The target is a mobile element protein from Bosea. The site is a mostly helical surface where exposed hydrophobic side chains lie among several arginines and lysines.

Target sequence: MSQTKADLVREVLGELFSLASGQAPNAEDTAWVEQRIEPALALLARKNVIYIADAGAIADEAFDPLVAYLAQVCGPKFGRPRDFAARQAAEEELRLVQRIGTGTGALLTVDPGLRRRHPRSLTGQI

The starting design, a 63-residue helical minibinder: MSDIDILIKAFEREDAEEAAKEFQKFIKKNGSDEIKKYDLILQALFFDYFPDDAEEVIKKLKS

This is the structural model for those sequences.
């Protein structure tokens, strides 16, 4: 079973707006999130995190971690602070999905005790 | 290690000065065809790590 790009966009926007409540995403928000998918998949593939060849057919095992990853990438656009530890955790989840899918076929289980990483970024904007 | 991989690692350190420095080295060292080849990755790097500046930078790269 697989999920579509539209499913991914819907879930990411749901995550971003679920706690802010009352606000519904508009067409511009939807398009903006949609445009972030292909770049994100390309970067994840380049970093050897996971290889998703078709954004229109996302494996169920990868779907929730990918939603979490994109919610962190898109968060600042929608007023959510950056949480690099959460993004890194989602990356590790995706890495496990890829490793399990190519090796054992074992369950997609989050390793309890994943270490948080939050390097101290100083400042200056590009 | 490829130049794009070096750039990715620099962005992951979340140090804007280092990232900008490595990006300038990347642009200087690589021609427009090579930069265009990595368009999606460059978009991801700027929108992932420097969202406030990303639209301006990406627009300049595509012009």
């Amino acid at each position: 079973m697989s999920q579509t790009k539209a499913d991914l966009v819907r879930e990411v926007l749901g995550e971003l707006f679920s706690l802010a409540s009352g606000q519904a995403p508009n067409a511009e928000d939807t398009a903006w999130v949609e445009q972030r998918i292909e770049p994100a998949l390309a970067l994840l593939a380049r970093k050897n995190v996971i290889y998703i060849a078709d954004a229109g057919a996302i494996a169920d095992e990868a779907f929730d971690p990918l939603v979490a990853y994109l919610a962190q990438v898109c968060g600042p656009k929608f007023g959510r602070p950056r949480d690099f530890a959460a993004r890194q955790a989602a990356e590790e989840e995706l890495r496990l999905v890829q490793r399990i899918g190519t090796g054992t076929g074992a369950l997609l289980t989050v390793d309890p005790g994943l270490r948080r990483r939050h390097p101290r970024s100083l400042t200056g904007q590009i | 290690m490829s130049d794009i991989d070096i750039l990715i690692k620099a962005f992951e350190r979340e140090d804007a000065e280092e990232a900008a420095k490595e990006f300038q080295k990347f642009i200087k060292k690589n021609g427009s065809d090579e930069i265009k080849k990595y368009d999606l990755i460059l978009q991801a790097l700027f929108f992932d790590y420097f969202p406030d500046d990303a639209e301006e930078v990406i627009k300049k790269l595509k012009s």

The binder lays helix 3 across target P39, A42 and L43, while helix 1 faces target R46 and K47. All structures and outcomes here are computed predictions, with no measurements behind them. Each mutant is made from the template, meaning the best design so far, and its mutations carry forward only if it comes out ahead.

## Mutant 1: A19F

A19F comes out about level with the starting design in the prediction, so the template stays. Position 19 is on binder helix 2, where neither alanine nor phenylalanine keeps a steady contact with the target. Some packing shifts elsewhere, with binder P51 trading target R82 for W32, but to no net advantage.

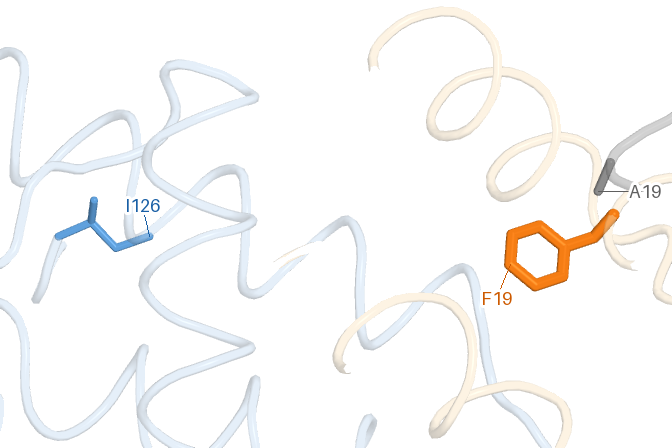
A19F with target I126, showing the old side chain in gray, the new one in orange and the target in blue. Here and below, any dashes link polar atoms that lie close in one sampled model; the discussion ignores those that don't recur across predictions.

## Mutant 2: F47V and D48W

With F47V and D48W on helix 3, the mutant comes out ahead in the prediction and becomes the template. The smaller V47 still touches target W32 and R36. Binder D48 hydrogen-bonds to target Y69 and touches V73; W48 gives up that hydrogen bond, keeps the backbone one to R82, and nestles among target Q72, V73, P76, R82, D83, F84 and R87.

A broad indole suits a pocket lined by hydrophobic groups and long arginine side chains. That is a plausible source of the gain, though the two mutations are not tested separately.

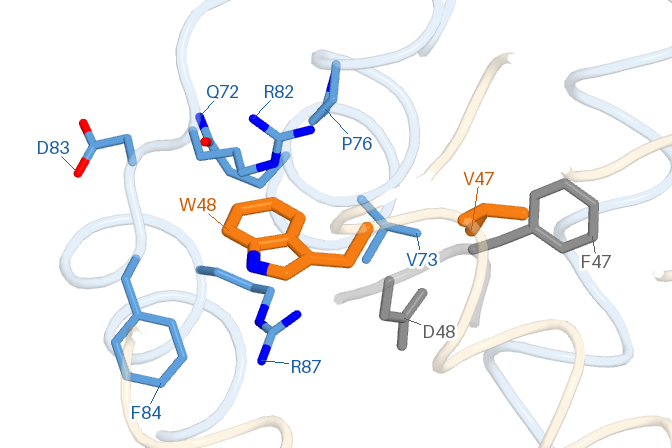
D48W and F47V, with target Q72, V73, P76, R82, D83, F84 and R87.

## Mutant 3: E12L

E12L, on helix 1, comes out far behind in the prediction. The template's glutamate forms a salt bridge with target K47 and rests against F84, whereas leucine only grazes K47. Removing the charge should relieve any repulsion from nearby target E91, but the lost interactions seem to matter much more.

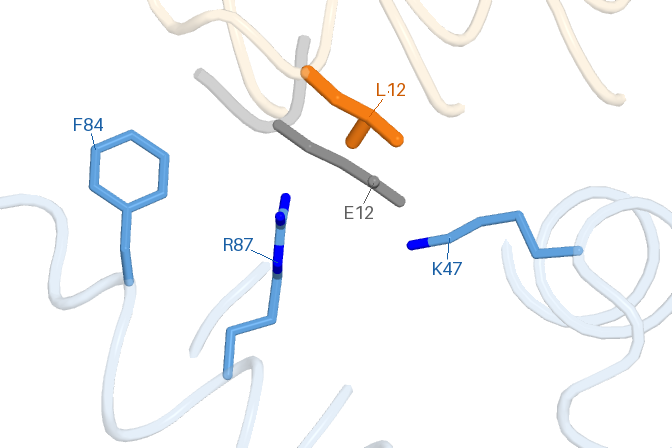
E12L beside target K47, F84 and R87.

## Mutant 4: I4W and A44L

Combining I4W and A44L puts the mutant far behind in the prediction. In the template, I4 on helix 1 just brushes target R46, and A44 on helix 3 sits against target P39 and L43. The mutant cannot be placed on the target with confidence. Leucine may crowd the closely packed helices, but the tryptophan could also be responsible.

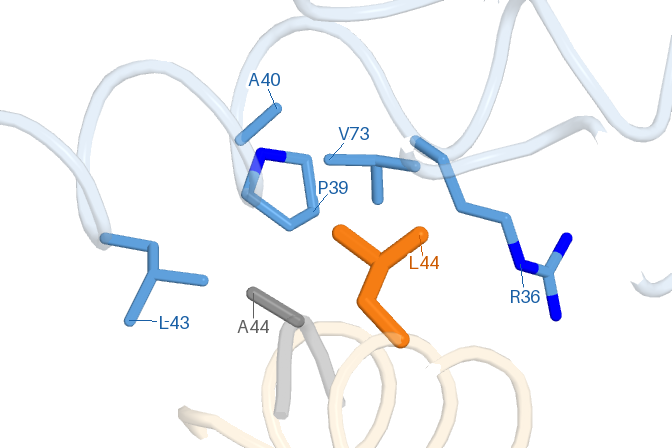
A44L with target R36, P39, A40, L43 and V73.

## Mutant 5: I27A

The prediction is essentially unchanged by I27A, which is not kept. This helix 2 position has no lasting contact with the target before or after, so trimming it apparently matters little to the interface.

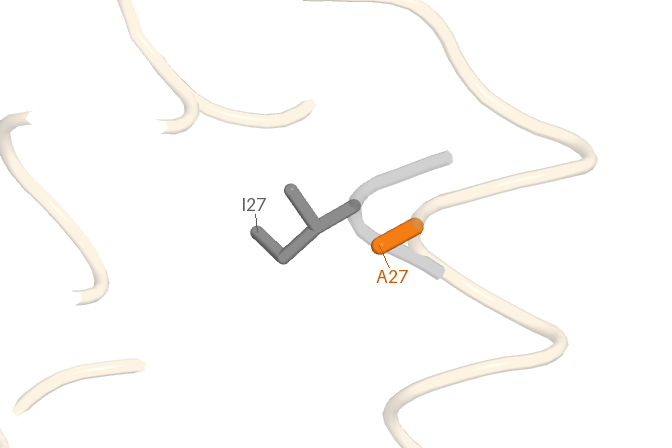
I27A, with no target residue near enough to draw.

## Mutant 6: A44Q

A44Q comes out behind the template in the prediction. Glutamine keeps alanine's contacts with target P39 and L43 and also reaches A40 and V73. Touching more of the target does not help here, probably because a larger, polar side chain is being pushed into a snug hydrophobic patch with no hydrogen-bond partner for its amide.

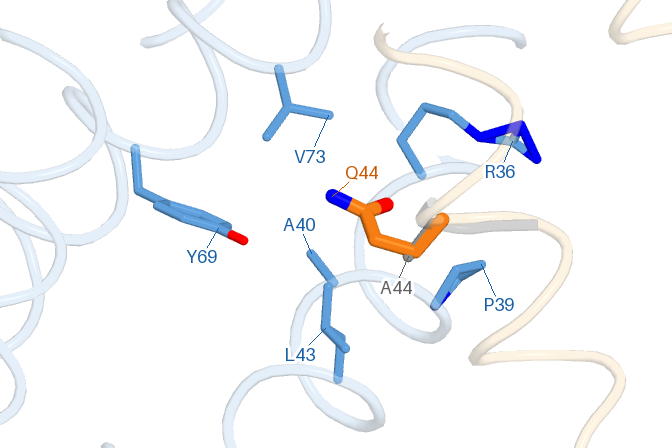
A44Q among target R36, P39, A40, L43, Y69 and V73.

## Mutant 7: A16P and W48D

Together, A16P and W48D fall behind in the prediction. Back at position 48, aspartate hydrogen-bonds to target Y69 and touches R87, but most of the tryptophan's packing is gone. Binder position 16 makes no steady target contact as either residue. The emptied pocket is the likelier cause, although proline could also affect helix 2.

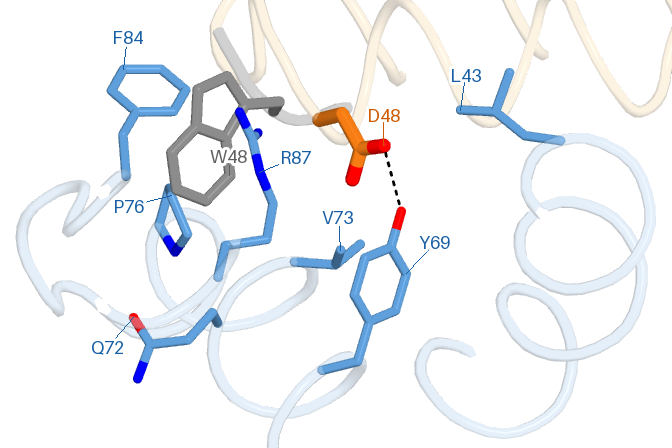
W48D with target L43, Y69, Q72, V73, P76, F84 and R87.

## Mutant 8: Q43L

Q43L, on binder helix 3, comes out ahead in the prediction and joins F47V and D48W in the template. Glutamine hydrogen-bonds to target R36 and lies against P39; leucine keeps only the P39 contact, while binder E55 now leans on R36. A nonpolar side chain is a natural partner for a proline ring, and the lost hydrogen bond may be worth little where water competes for it.

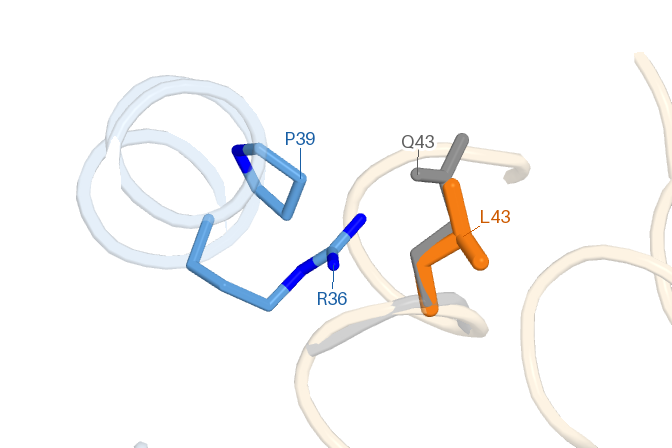
Binder Q43L next to target R36 and P39.

## Mutant 9: E14L

E14L, in the loop after helix 1, lands far behind in the prediction. Both side chains touch target F84, so the direct contact does not explain the drop. Elsewhere, binder W48 loses target D83 and binder E55 loses target R36. The negative charge may help near this arginine-rich surface, or it may support the loop's shape.

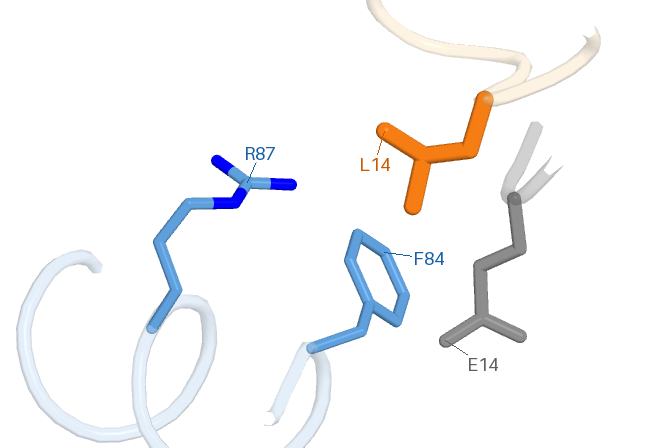
E14L with target F84 and R87.

## Mutant 10: D5T and L40M

The mutant carrying D5T and L40M comes out behind in the prediction. On helix 1, threonine reduces the salt bridge with target R46 to a hydrogen bond. On helix 3, methionine keeps leucine's contact with target P39 but loses A42. Weaker charge pairing and thinner packing could each contribute.

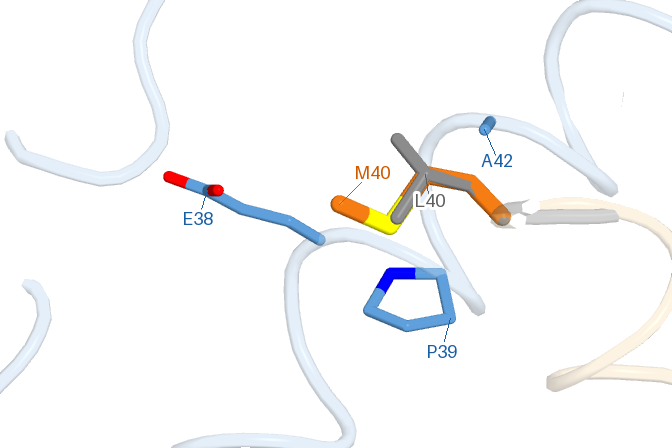
L40M beside target E38, P39 and A42.

## Mutant 11: D5E and Y49H

D5E with Y49H comes out far behind in the prediction. The template's D5 pairs with target R46, and its Y49, on helix 3, lies against target R82 and makes a backbone hydrogen bond to it. No reliable docked arrangement emerges for the mutant. Glutamate keeps the charge but changes the reach, histidine offers a smaller and more polar ring, and either might disturb the fit.

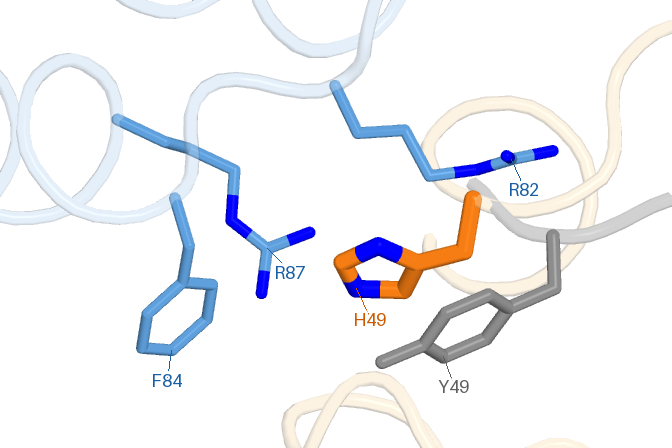
Y49H, overlaid on the template's pose, with target R82, F84 and R87.

## Mutant 12: E14Q and W48D

Pairing E14Q with W48D leaves the mutant far behind in the prediction. Binder Q14 still touches target F84. Binder D48 keeps the backbone hydrogen bond to target R82 and forms a salt bridge with R87, but the indole's packing disappears. The new charge pair apparently cannot make up for the vacated pocket, the lost charge at position 14, or both.

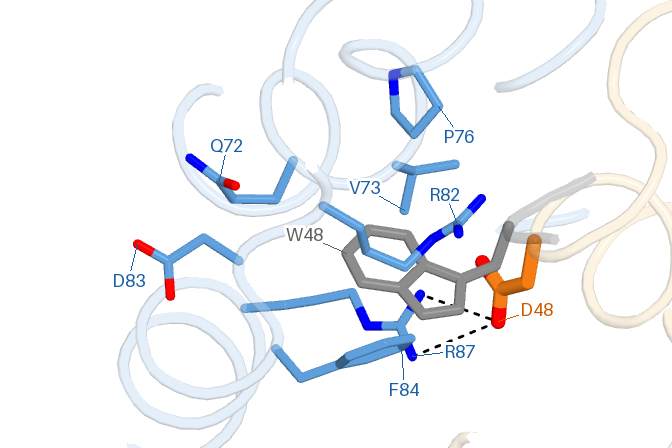
W48D among target Q72, V73, P76, R82, D83, F84 and R87.

## Mutant 13: L45F

In the prediction, L45F comes out far behind. Either side chain on helix 3 contacts target L43, but with phenylalanine, binder E12, W48 and Y49 lose their packing against target F84, D83 and R82, respectively. This suggests that the bulky, rigid ring nudges the binder away from the neighboring part of the site.

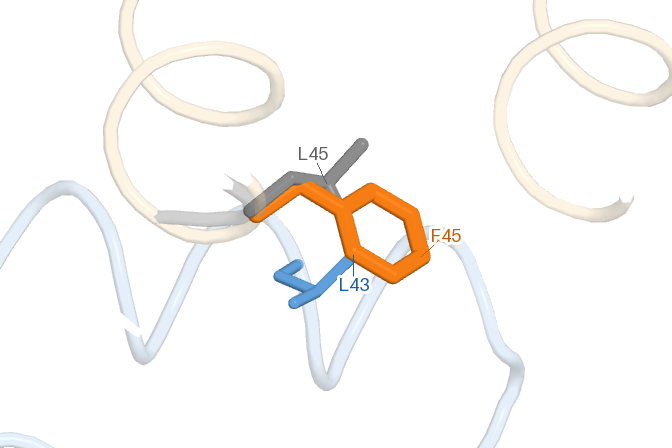
L45F against target L43.

## Mutant 14: I8Y

I8Y drops far behind the template in the prediction. From helix 1, isoleucine fits against target L43, R46 and K47, whereas the tyrosine mutant has no dependable placement. Arginine and lysine have hydrocarbon stems that suit an aliphatic neighbor, and tyrosine is probably a poor match for the space between them.

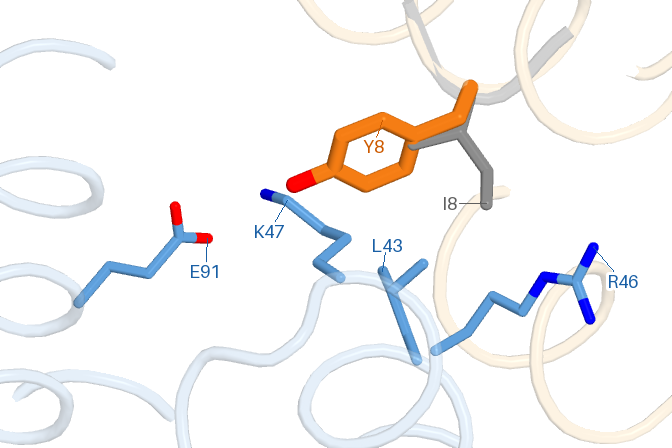
I8Y, superimposed on the template's pose, with target L43, R46, K47 and E91.

## Mutant 15: F46L

F46L comes out ahead in the prediction and is added to the template. Although position 46 is on binder helix 3, neither residue makes steady contact with the target, so the contacts do not explain the gain. Leucine might improve the binder's internal packing and thereby the way it presents that helix.

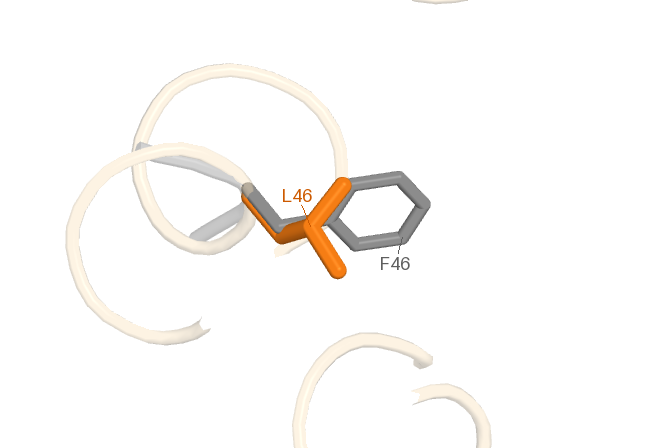
F46L, with no target residue close enough to show.

## Mutant 16: E12M

With E12M, the mutant comes out far behind in the prediction. Its position on the target is uncertain, so there are no new contacts to interpret. Methionine could in principle rest on target F84 as glutamate does, but it cannot form the salt bridge with K47. Taken with E12L, this points to the charge as the important feature.

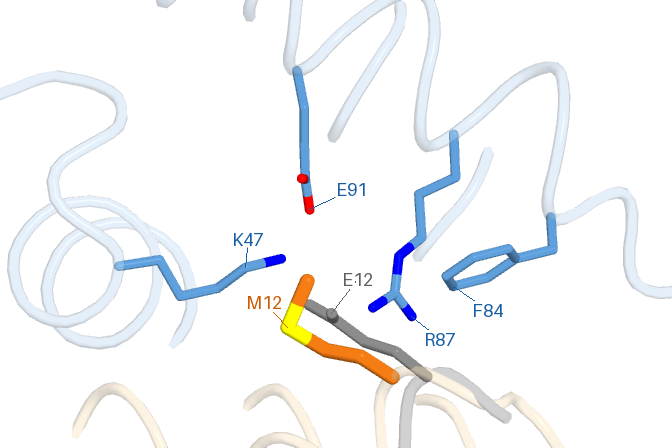
E12M, laid onto the template's pose, with target K47, F84, R87 and E91.

## Mutant 17: I8E and W48E

I8E plus W48E finishes far behind in the prediction, with no trustworthy model of the complex. Glutamates replace both the isoleucine against target L43, R46 and K47 and the tryptophan in the pocket around target V73 and F84. Basic residues border both spots, yet complementary charge seems a poor substitute for hydrophobic packing in at least one of them.

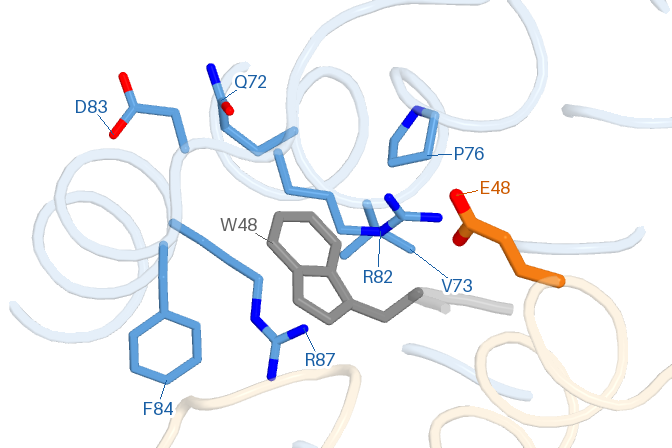
W48E, overlaid on the template's pose, with target Q72, V73, P76, R82, D83, F84 and R87.

## Mutant 18: P51A

P51A comes out far behind in the prediction. In the loop after helix 3, the template's proline rests on target P76 and K77; with alanine, the binder is no longer confidently positioned. Proline both provides a packing surface and restrains the backbone, and losing either role could account for the result.

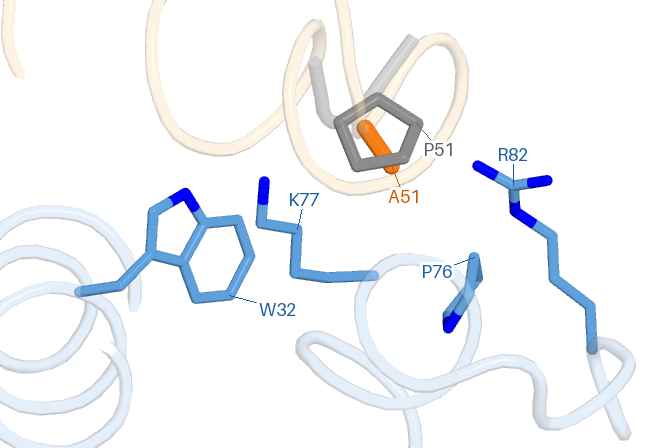
P51A with target W32, P76, K77 and R82.

## Mutant 19: L45R and D52V

The prediction puts L45R with D52V far behind. In the template, L45 touches target L43 and the loop residue D52 forms a salt bridge with target K77. How the mutant would sit is unclear. Arginine brings a positive charge to a hydrophobic contact on an already basic site, and valine removes a charge pair, so either could be costly.

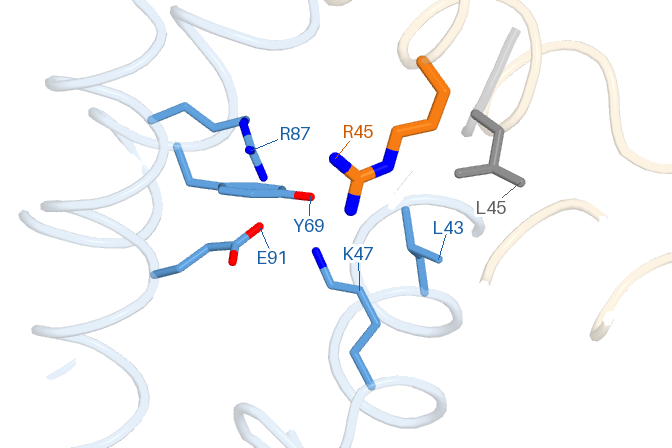
L45R with target L43, K47, Y69, R87 and E91.

## What this target wants

The best design is mutant 15, which carries Q43L, F46L, F47V and D48W. It comes out far ahead of the starting design in the prediction, with a confidently modelled interface.

Final sequence: MSDIDILIKAFEREDAEEAAKEFQKFIKKNGSDEIKKYDLILLALLVWYFPDDAEEVIKKLKS

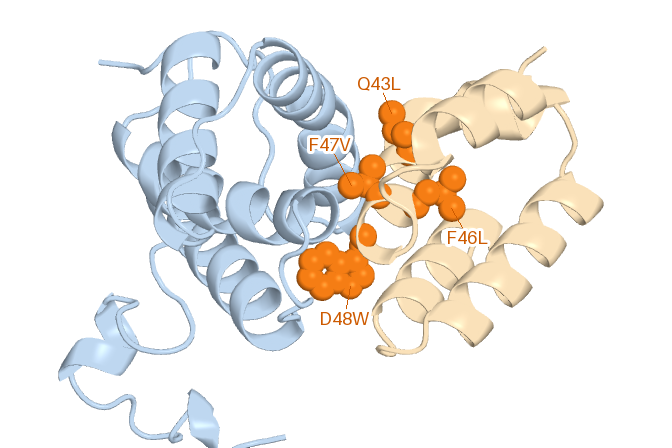
The final complex, with the target in pale blue, the binder in pale orange and side chains that differ from the start as orange spheres.

The predictions favor a closely fitted hydrophobic center. Binder L40, I41, L43, A44 and L45 cover the patch formed by target P39, A42 and L43, and binder I8 joins them from helix 1. Size appears to matter: alanine is preferred at binder position 44, and aliphatic side chains at 8, 43 and 45. Further along, the favored combination has binder V47 against target W32 and R36, with the large aromatic W48 in the pocket around target V73, P76 and F84. Binder Y49 holds target R82, and binder P51 meets target P76 and K77. Leucine is also preferred at binder position 46, despite having no steady target contact.

Around that center, the predictions favor acidic residues facing the target's basic rim. Binder D5, E12, D52 and E55 pair with target R46, K47, K77 and R36, respectively, and binder E14 is best left as glutamate. They argue against swapping the rim glutamates at 12 and 14 for hydrophobic residues, putting aromatic rings at 8 or 45, bringing polar or charged groups into the hydrophobic center, and removing the proline at 51.